Biochemist: How does a nanobody grip a site that mixes greasy side chains and exposed backbone with charges of both signs? The target is a HutD family protein from Brevibacterium.

Its sequence is: MRVITSFDDLEPVPWANGAGETTELVSLTESQNLTPSRLRWRLSIARLDRPAAFSPLPGLARTFLPIGAEVVLEIDGQVHRVAHAEPQRFRGDQIVSLLELGAPCFALNLMVESDDGAESEHVGLEMSTRNTGSDLFAVTLESGAGYPRFQVLELEESDVLPDHLDVAILR

The starting nanobody is: QLQLVESGGGLVQAGGSMRLSCAASGSDDDDVMGWHRQAPGKQRELVAAISRRGTFYDDSVKGRFTISRDNTKNTVYLQMNSLKVEDTAVYYCARYSLASFSPEYWGQGTQVTVSS

The two are predicted to dock like this:
């Protein structure tokens, strides 16, 4: 598996409100080079230190995956309890806030440009224990099996994920 | 370096129209831009936002306000029609970072006053 990017090699950007920081793993521009036939996407790791409102990002579809704790989100006035490693999906034009977290934790975030009315193929983020042979990337969720945490790995058809490696899959 | 400079505010009668501009030197096409407002005695609130792929409007302004941008001029606009006294506020341009949950940059603000 080829390494695309490693969280531990990157500098985080603190949020203006001090409630956390974000490390960008794959930018919109980089995603276009990696997957030129797909709508652009962005992959990041947020460190969540305390409750905060999410910025409005119209035209982006989001998948939010908490790592290390359960969190509570409010999405357009409705409360969602999101377990560790449970993907929560919402649109960037919704009003979203992080209401509660049990402890400081991380979130893996996928943002995908939407194409209203077009049937363009888009990247999705899923929990999986194995490579289906058509998956694009794996993101390590913690260190294990000789891999550091939050590393983006390119998957080829014949690649086999180690048994003790927790990953999220981009497909 | 990104700089945000608002203009176009002033006094207008209720039912009138006004267009705000935000010169966003140093921005690019992928930036998400928006307008917030702060009325006397109230907290700053999101009014509208624009990205490469879409727009957002607060319910209080839908159908009356239009956000747009001209990427060749690095300028974001807020067209405000059918203005009401309750639209009176300081209007702030903002850039949202995809790397953070909050606006990274704010303009200095421009006053809009709607008289009856």
């Amino acid at each position: 598996m080829r390494v695309i990017t490693s969280f531990d090699d990157l500098e985080p950007v603190p949020w203006a409100n001090g409630a956390g920081e974000t490390t960008e793993l794959v930018s919109l521009t980089e995603s276009q080079n990696l997957t030129p036939s797909r709508l652009r996407w962005r992959l990041s790791i947020a460190r969540l230190d305390r409750p905060a409102a999410f910025s409005p990002l119209p035209g982006l579809a989001r998948t939010f995956l908490p790592i290390g704790a359960e969190v509570v989100l409010e999405i357009d006035g409705q409360v969602h309890r999101v377990a560790h490693a449970e993907p929560q999906r919402f649109r960037g034009d919704q009003i979203v806030s992080l209401l509660e977290l049990g402890a400081p934790c991380f979130a893996l975030n996928l943002m995908v440009e939407s194409d209203d009315g077009a049937e363009s193929e888009h990247v999705g983020l899923e929990m999986s224990t194995r490579n289906t042979g058509s998956d694009l990337f794996a993101v390590t969720l913690e260190s294990g099996a000789g891999y550091p945490r939050f590393q983006v790995l390119e998957l080829e058809e014949s690649d086999v994920l180690p048994d003790h490696l927790d990953v999220a899959i981009l497909r | 370096q990104l700089q945000l400079v608002e203009s176009g505010g002033g006094l207008v009668q209720a039912g009138g129209s006004m267009r705000l501009s935000c010169a966003a030197s140093g921005s690019d096409d992928d930036d998400v831009m928006g307008w917030h407002r702060q009325a006397p005695g109230k907290q700053r609130e999101l009014v509208a936002a624009i990205s490469r792929r879409g727009t957002f409007y607060d319910d209080s302004v839908k159908g009356r306000f239009t956000i747009s941008r001209d990427n060749t001029k690095n300028t974001v606009y807020l067209q405000m029609n059918s203005l009401k006294v309750e639209d009176t506020a300081v209007y702030y341009c903002a850039r949202y970072s995809l790397a953070s949950f909050s606006p990274e940059y704010w303009g200095q603000g421009t006053q809009v006053t709607v008289s009856s």

Structural biologist: It has to cover the nonpolar surface without stranding polar groups. Every gain, loss or lack of change I describe is a computational estimate, as is every structure.

Biochemist: Does changing the binder's phenylalanine 101 to asparagine make it bind more or less avidly?

Structural biologist: About equally, by prediction, so the starting design stays. In CDR3, Phe101 lies against the target's Trp15, Ala46, Leu48 and Phe54. Asparagine keeps only Phe54 of these, but preserves the backbone hydrogen bonds to target Ser55, which may matter more than the ring.

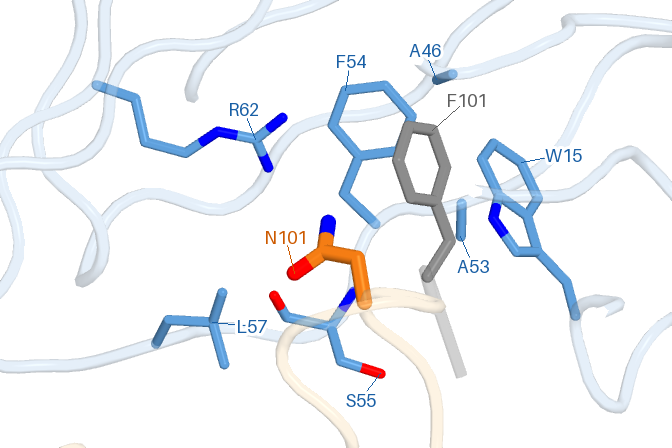
Phenylalanine 101 to asparagine, with the old side chain gray, the new one orange, and target residues including Trp15, Phe54 and Ser55 blue. In every panel, a dashed line is a polar contact in that particular model; the discussion ignores those that don't recur across predictions.

Biochemist: Do phenylalanine 56 to glutamate and phenylalanine 101 to alanine together favour binding or disfavour it?

Structural biologist: They disfavour it in the model. Position 56, in CDR2, loses the target's Ile95 and puts a carboxylate by its Asp93, while alanine no longer reaches its Ala46 and Leu48. Since asparagine is tolerated at 101, I suspect the glutamate, but this design cannot separate them.

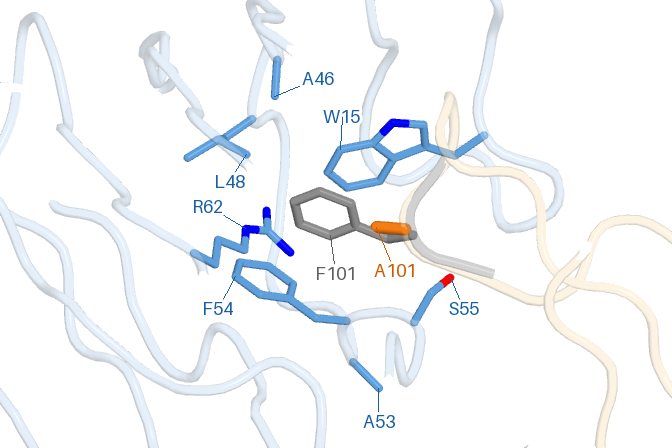
Phenylalanine 101 to alanine, near target Trp15, Ala46, Leu48 and Phe54.

Biochemist: Rate alanine 99 to serine with serine 100 to glycine: helps, hurts, or neutral?

Structural biologist: Helps, as predicted, making this the best design so far. In CDR3, residue 99 trades a backbone hydrogen bond to target Thr22 for packing against it. Residue 100 leaves the target's Trp15 and bonds through its backbone to the target's Ser55 and Arg62. Meanwhile binder Leu98 loses target Leu57, and binder Phe101 loses its bond to the Ser55 backbone. Glycine's flexibility may let the loop resettle, though either substitution could be responsible.

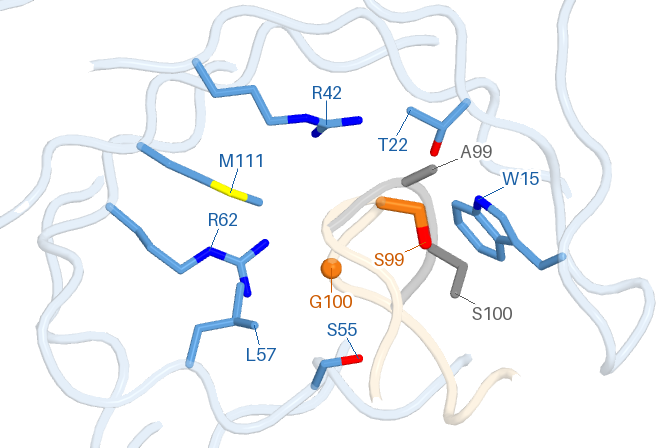
Alanine 99 to serine and serine 100 to glycine, with the old binder overlaid on the new pose, near target Thr22, Ser55 and Arg62.

Biochemist: Carrying both forward, is binding more or less avid with threonine 55 to leucine?

Structural biologist: Predicted binding is much the same, so threonine stays. Either side chain at this CDR2 position only grazes target Pro58, so the extra hydrocarbon probably has little to cover.

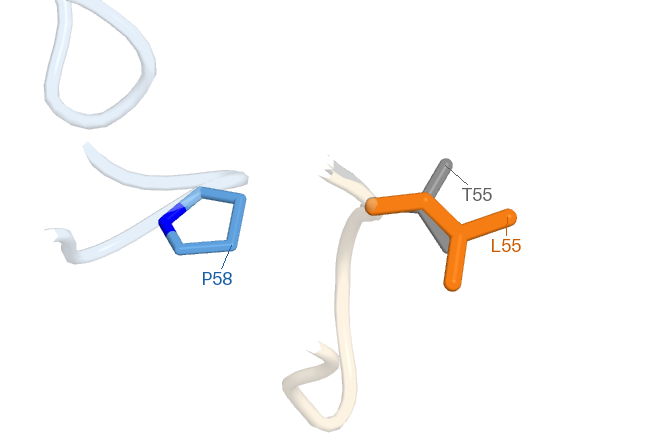
Threonine 55 to leucine, beside target Pro58.

Biochemist: Does aspartate 30 to arginine favour binding or disfavour it?

Structural biologist: It is predicted to disfavour it. Asp30 in CDR1 forms a salt bridge with target Arg40, despite lying near the target's Glu113. Arginine finds no lasting partner, which suggests the bridge is worth more than relief from the neighbouring acid.

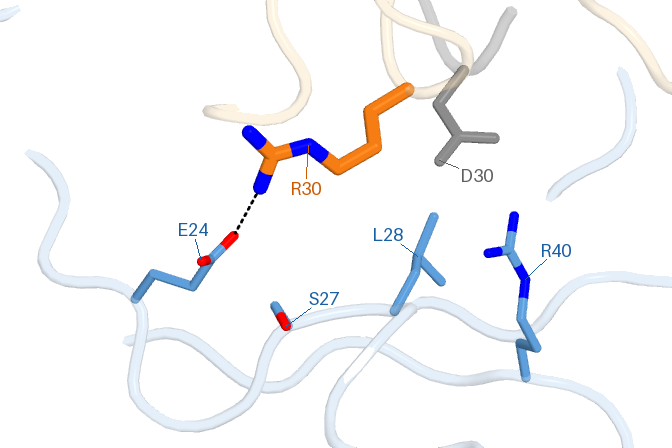
Aspartate 30 to arginine, near target Leu28 and Arg40.

Biochemist: How would you rate arginine 53 to tyrosine with phenylalanine 101 to tryptophan?

Structural biologist: The pair hurts predicted binding. Tyr53 in CDR2 gains a hydrogen bond to the target's Arg40 and contact with its Leu60, but gives up the salt bridge to its Glu113. Binder Trp101 still touches the target's Trp15 but loses Ala46, Leu48 and Phe54. The lost charge, the bulkier ring or both could be at fault.

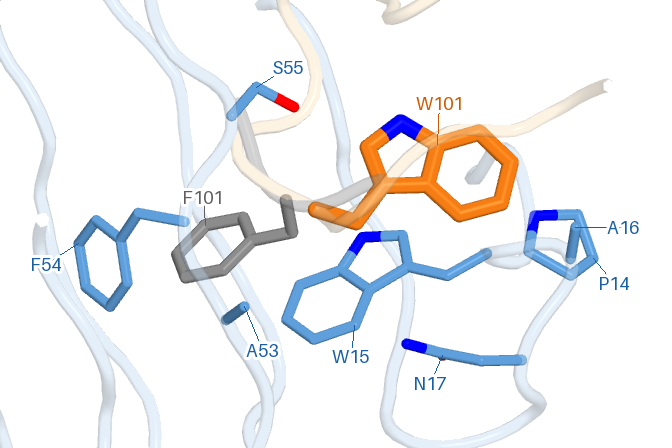
Phenylalanine 101 to tryptophan, near target Trp15, Phe54 and Ser55.

Biochemist: Would phenylalanine 101 to valine bind more or less avidly?

Structural biologist: About as avidly, in the model, and phenylalanine is retained. Valine keeps contact with target Trp15 and a backbone bond to target Ser55 while shedding the ring's other packing. As with asparagine, a large side chain seems dispensable here.

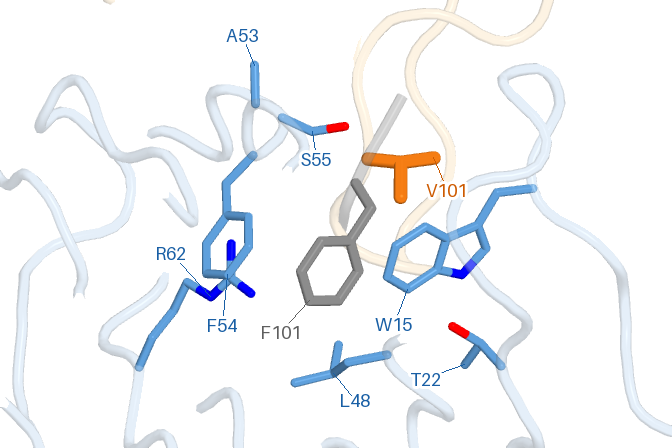
Phenylalanine 101 to valine, near target Trp15, Leu48, Phe54 and Ser55.

Biochemist: Is serine 51 to phenylalanine favourable or unfavourable?

Structural biologist: Unfavourable, by prediction. Ser51 in CDR2 hydrogen-bonds to the backbone of target Pro58. Phenylalanine reaches target Leu60 but cannot make that bond, and binder Arg53 stops packing against the target's Gly59 and Glu113. A new salt bridge from binder Arg52 to Glu113 apparently fails to compensate.

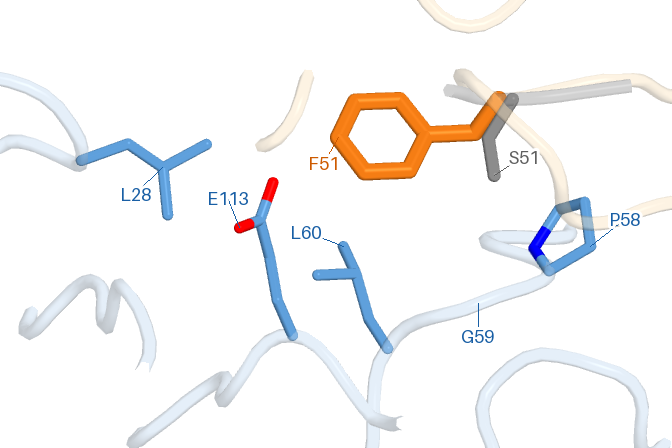
Serine 51 to phenylalanine, near target Pro58, Gly59, Leu60 and Glu113.

Biochemist: Rate phenylalanine 56 to valine: helps, hurts, or neutral?

Structural biologist: Neutral in the prediction, so it is not kept. Valine stays against the target's Pro58 and Asp93 and exchanges its Ile95 for its Pro56. The binder's Ala49 and Ser51 lose their packing against Pro58, while its Arg52 pairs with target Glu113. A smaller nonpolar residue seems adequate.

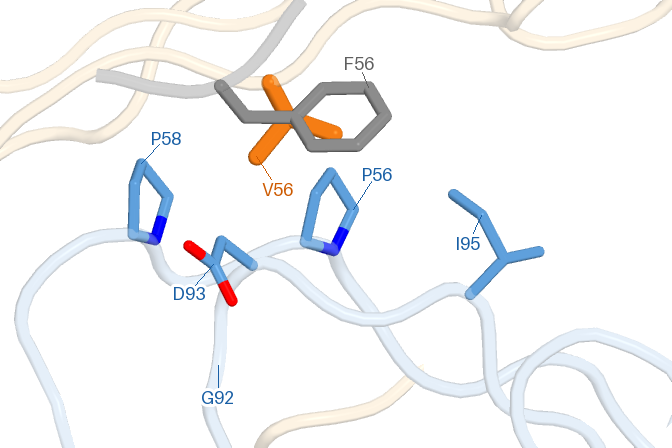
Phenylalanine 56 to valine, near target Pro56, Pro58, Asp93 and Ile95.

Biochemist: With glycine 54 to glutamate and leucine 98 to aspartate, does it bind more or less avidly?

Structural biologist: Far less avidly, the model predicts. Yet Glu54 in CDR2 gains a hydrogen bond to the backbone of target Gly59, and Asp98 in CDR3 a salt bridge to target Arg42. Against that, Asp98 sits near the target's Glu24, and binder Phe101 loses its bond to target Ser55. Repulsion, the cost of stripping water from carboxylates, or the loss of glycine's flexibility could outweigh the new bonds.

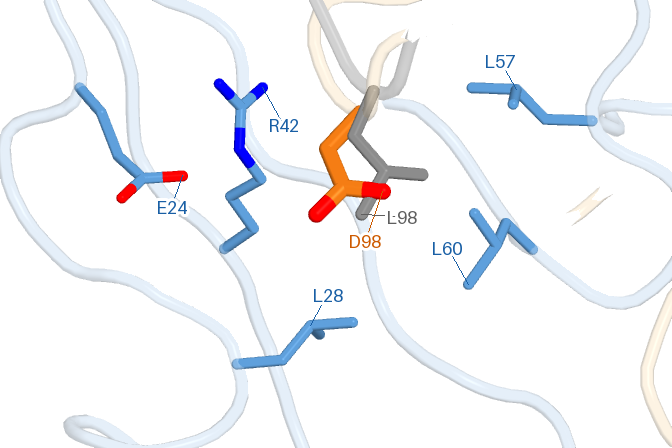
Leucine 98 to aspartate, near target Glu24, Leu28 and Arg42.

Biochemist: Does serine 99 to isoleucine favour binding or disfavour it?

Structural biologist: Disfavours it, as computed. Both residues rest against target Thr22, so the contacts do not explain the difference. Perhaps a bulky, branched side chain suits this part of the loop poorly.

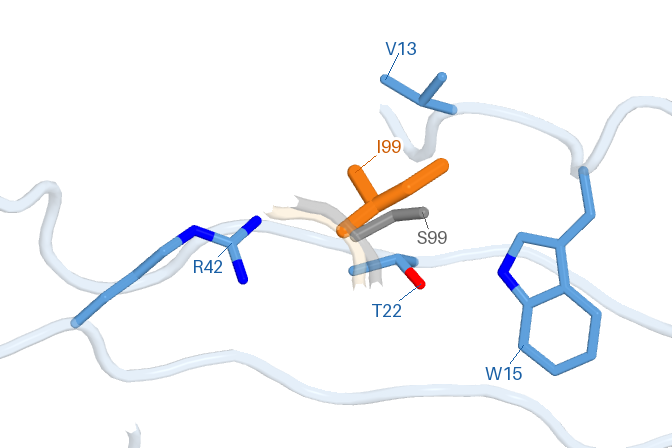
Serine 99 to isoleucine, near target Trp15, Thr22 and Arg42.

Biochemist: And your rating for tyrosine 96 to isoleucine?

Structural biologist: It helps predicted binding and gives the best design so far. Tyr96 in CDR3 presses against the target's Ser55 and Pro56, whereas isoleucine only brushes that loop. Target Pro56 now meets the binder's Phe56 instead of its Ala49. Less bulk may let the surfaces seat better, though the contacts alone show no clear gain.

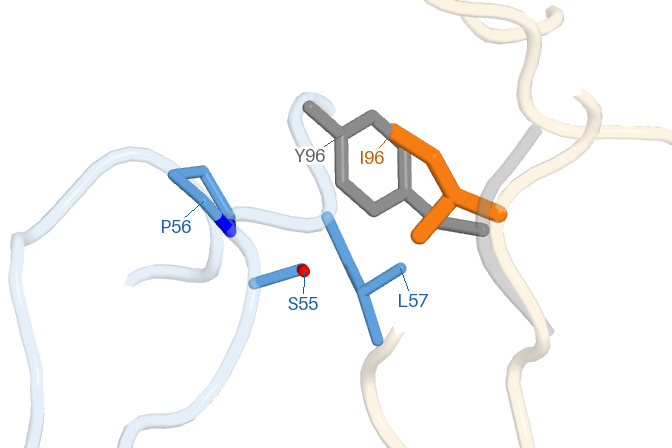
Tyrosine 96 to isoleucine, beside target Ser55, Pro56 and Leu57.

Biochemist: From there, do glycine 54 to tyrosine and isoleucine 96 to phenylalanine make binding more or less avid?

Structural biologist: Much less avid, by prediction. Tyr54 lies against the target's Pro58, Gly59 and Ser114, and Phe96 against its Pro56. But binder Arg53 loses its salt bridge to target Glu113, and binder Phe56 loses Pro56. Both designs that replace Gly54 fare very badly, although each carries a second substitution that could be to blame.

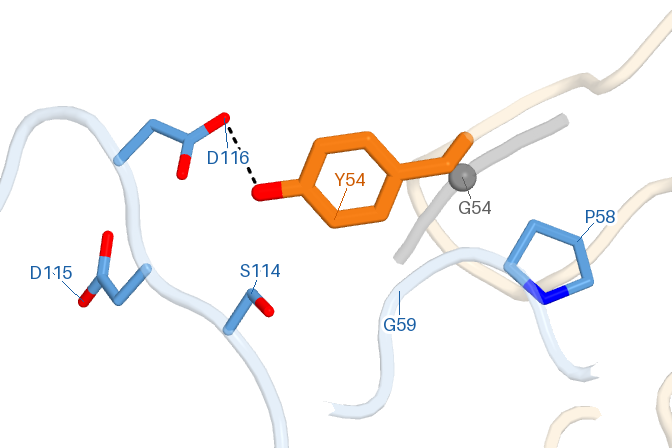
Glycine 54 to tyrosine, near target Pro58, Gly59 and Ser114.

Biochemist: Is binding favoured or disfavoured by arginine 53 to glutamine?

Structural biologist: Disfavoured, in the model. Glutamine keeps the packing against the target's Gly59 and Glu113 but loses the salt bridge. That points to the positive charge itself, and fits the earlier design with tyrosine here.

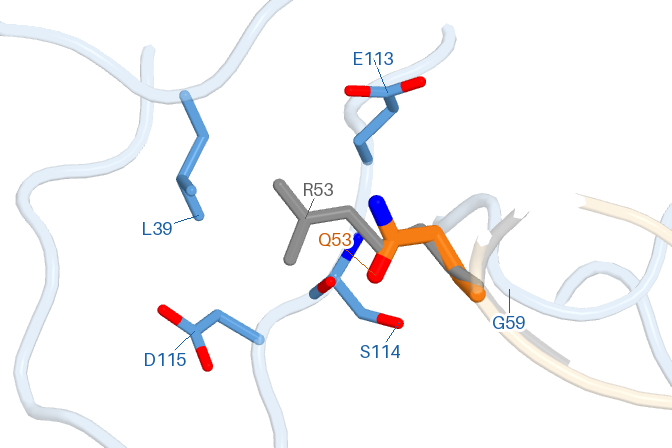
Arginine 53 to glutamine, near target Gly59, Glu113 and Asp115.

Biochemist: Rate glutamate 104 to aspartate: helps, hurts, or neutral?

Structural biologist: It is predicted to help, and this becomes the best design so far. Glu104 in CDR3 has no stable target contact, and the shorter aspartate merely skims target Ala16. Elsewhere, binder Ile96 settles against the target's Ser55 and Leu57, and binder Leu98 reaches target Met111. The benefit may therefore be indirect, through the loop's shape.

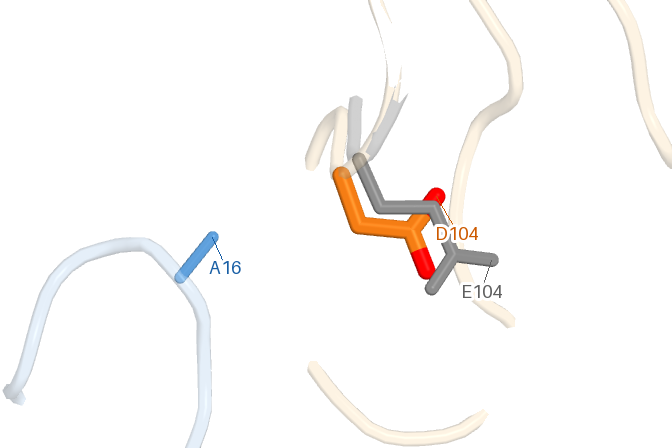
Glutamate 104 to aspartate, near target Ala16.

Biochemist: With that kept, does phenylalanine 101 to tyrosine bind more or less avidly?

Structural biologist: Less avidly, the prediction says. Tyrosine gains a hydrogen bond to target Asn109 but loses its backbone bonds to target Ser55, which bonds to the binder's Gly100 and Ser102 instead. The binder's Ile96 and Leu98 both come away from target Leu57. Since smaller residues are tolerated in earlier designs, I infer that accommodating the hydroxyl displaces the loop.

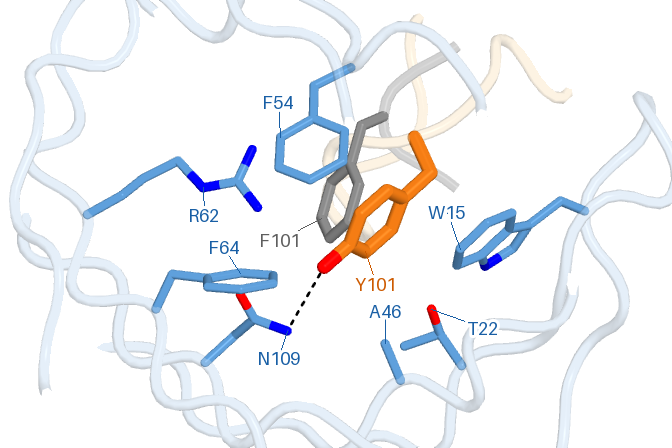
Phenylalanine 101 to tyrosine, near target Trp15, Phe54 and Asn109.

Biochemist: Which design is best overall?

Structural biologist: The one combining tyrosine 96 to isoleucine, alanine 99 to serine, serine 100 to glycine and glutamate 104 to aspartate, all in CDR3. It is predicted to bind far better than the start, with a confidently modelled interface.

Its sequence is: QLQLVESGGGLVQAGGSMRLSCAASGSDDDDVMGWHRQAPGKQRELVAAISRRGTFYDDSVKGRFTISRDNTKNTVYLQMNSLKVEDTAVYYCARISLSGFSPDYWGQGTQVTVSS

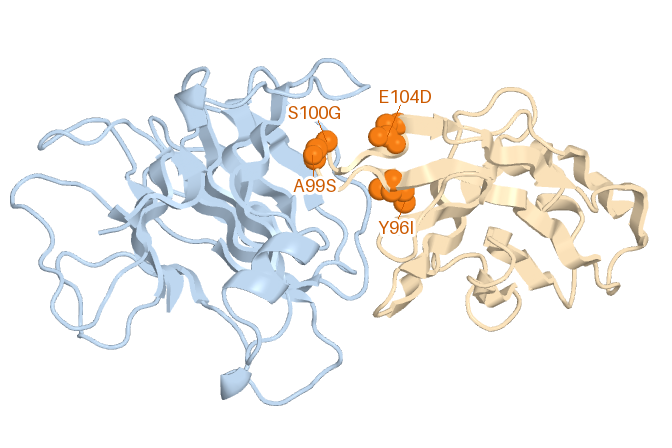
The whole final complex, with the target pale blue, the binder pale orange and side chains that differ from the start as orange spheres.

Biochemist: So what does this target want from a binder?

Structural biologist: The predictions favour nonpolar cover for the target's loop from Pro56 to Pro58, supplied by the binder's Val32, Leu46, Ala49, Phe56, Ile96 and Leu98, with a small hydrogen-bond donor at binder position 51. They also favour matched charges: an acid at 30 for target Arg40, and arginine at 53 for target Glu113 and Asp115.

In CDR3 they prefer isoleucine to tyrosine at 96, the small serine and glycine pair at 99 and 100, and aspartate at 104. Position 101 seems to need its backbone bonded to target Ser55 more than it needs a ring. They argue against removing either charge at 30 or 53, adding bulk at 51 or 99, and enlarging Phe101. Less certainly, because those substitutions come in pairs, they also argue against replacing the binder's Gly54 or placing acids at its positions 56 and 98.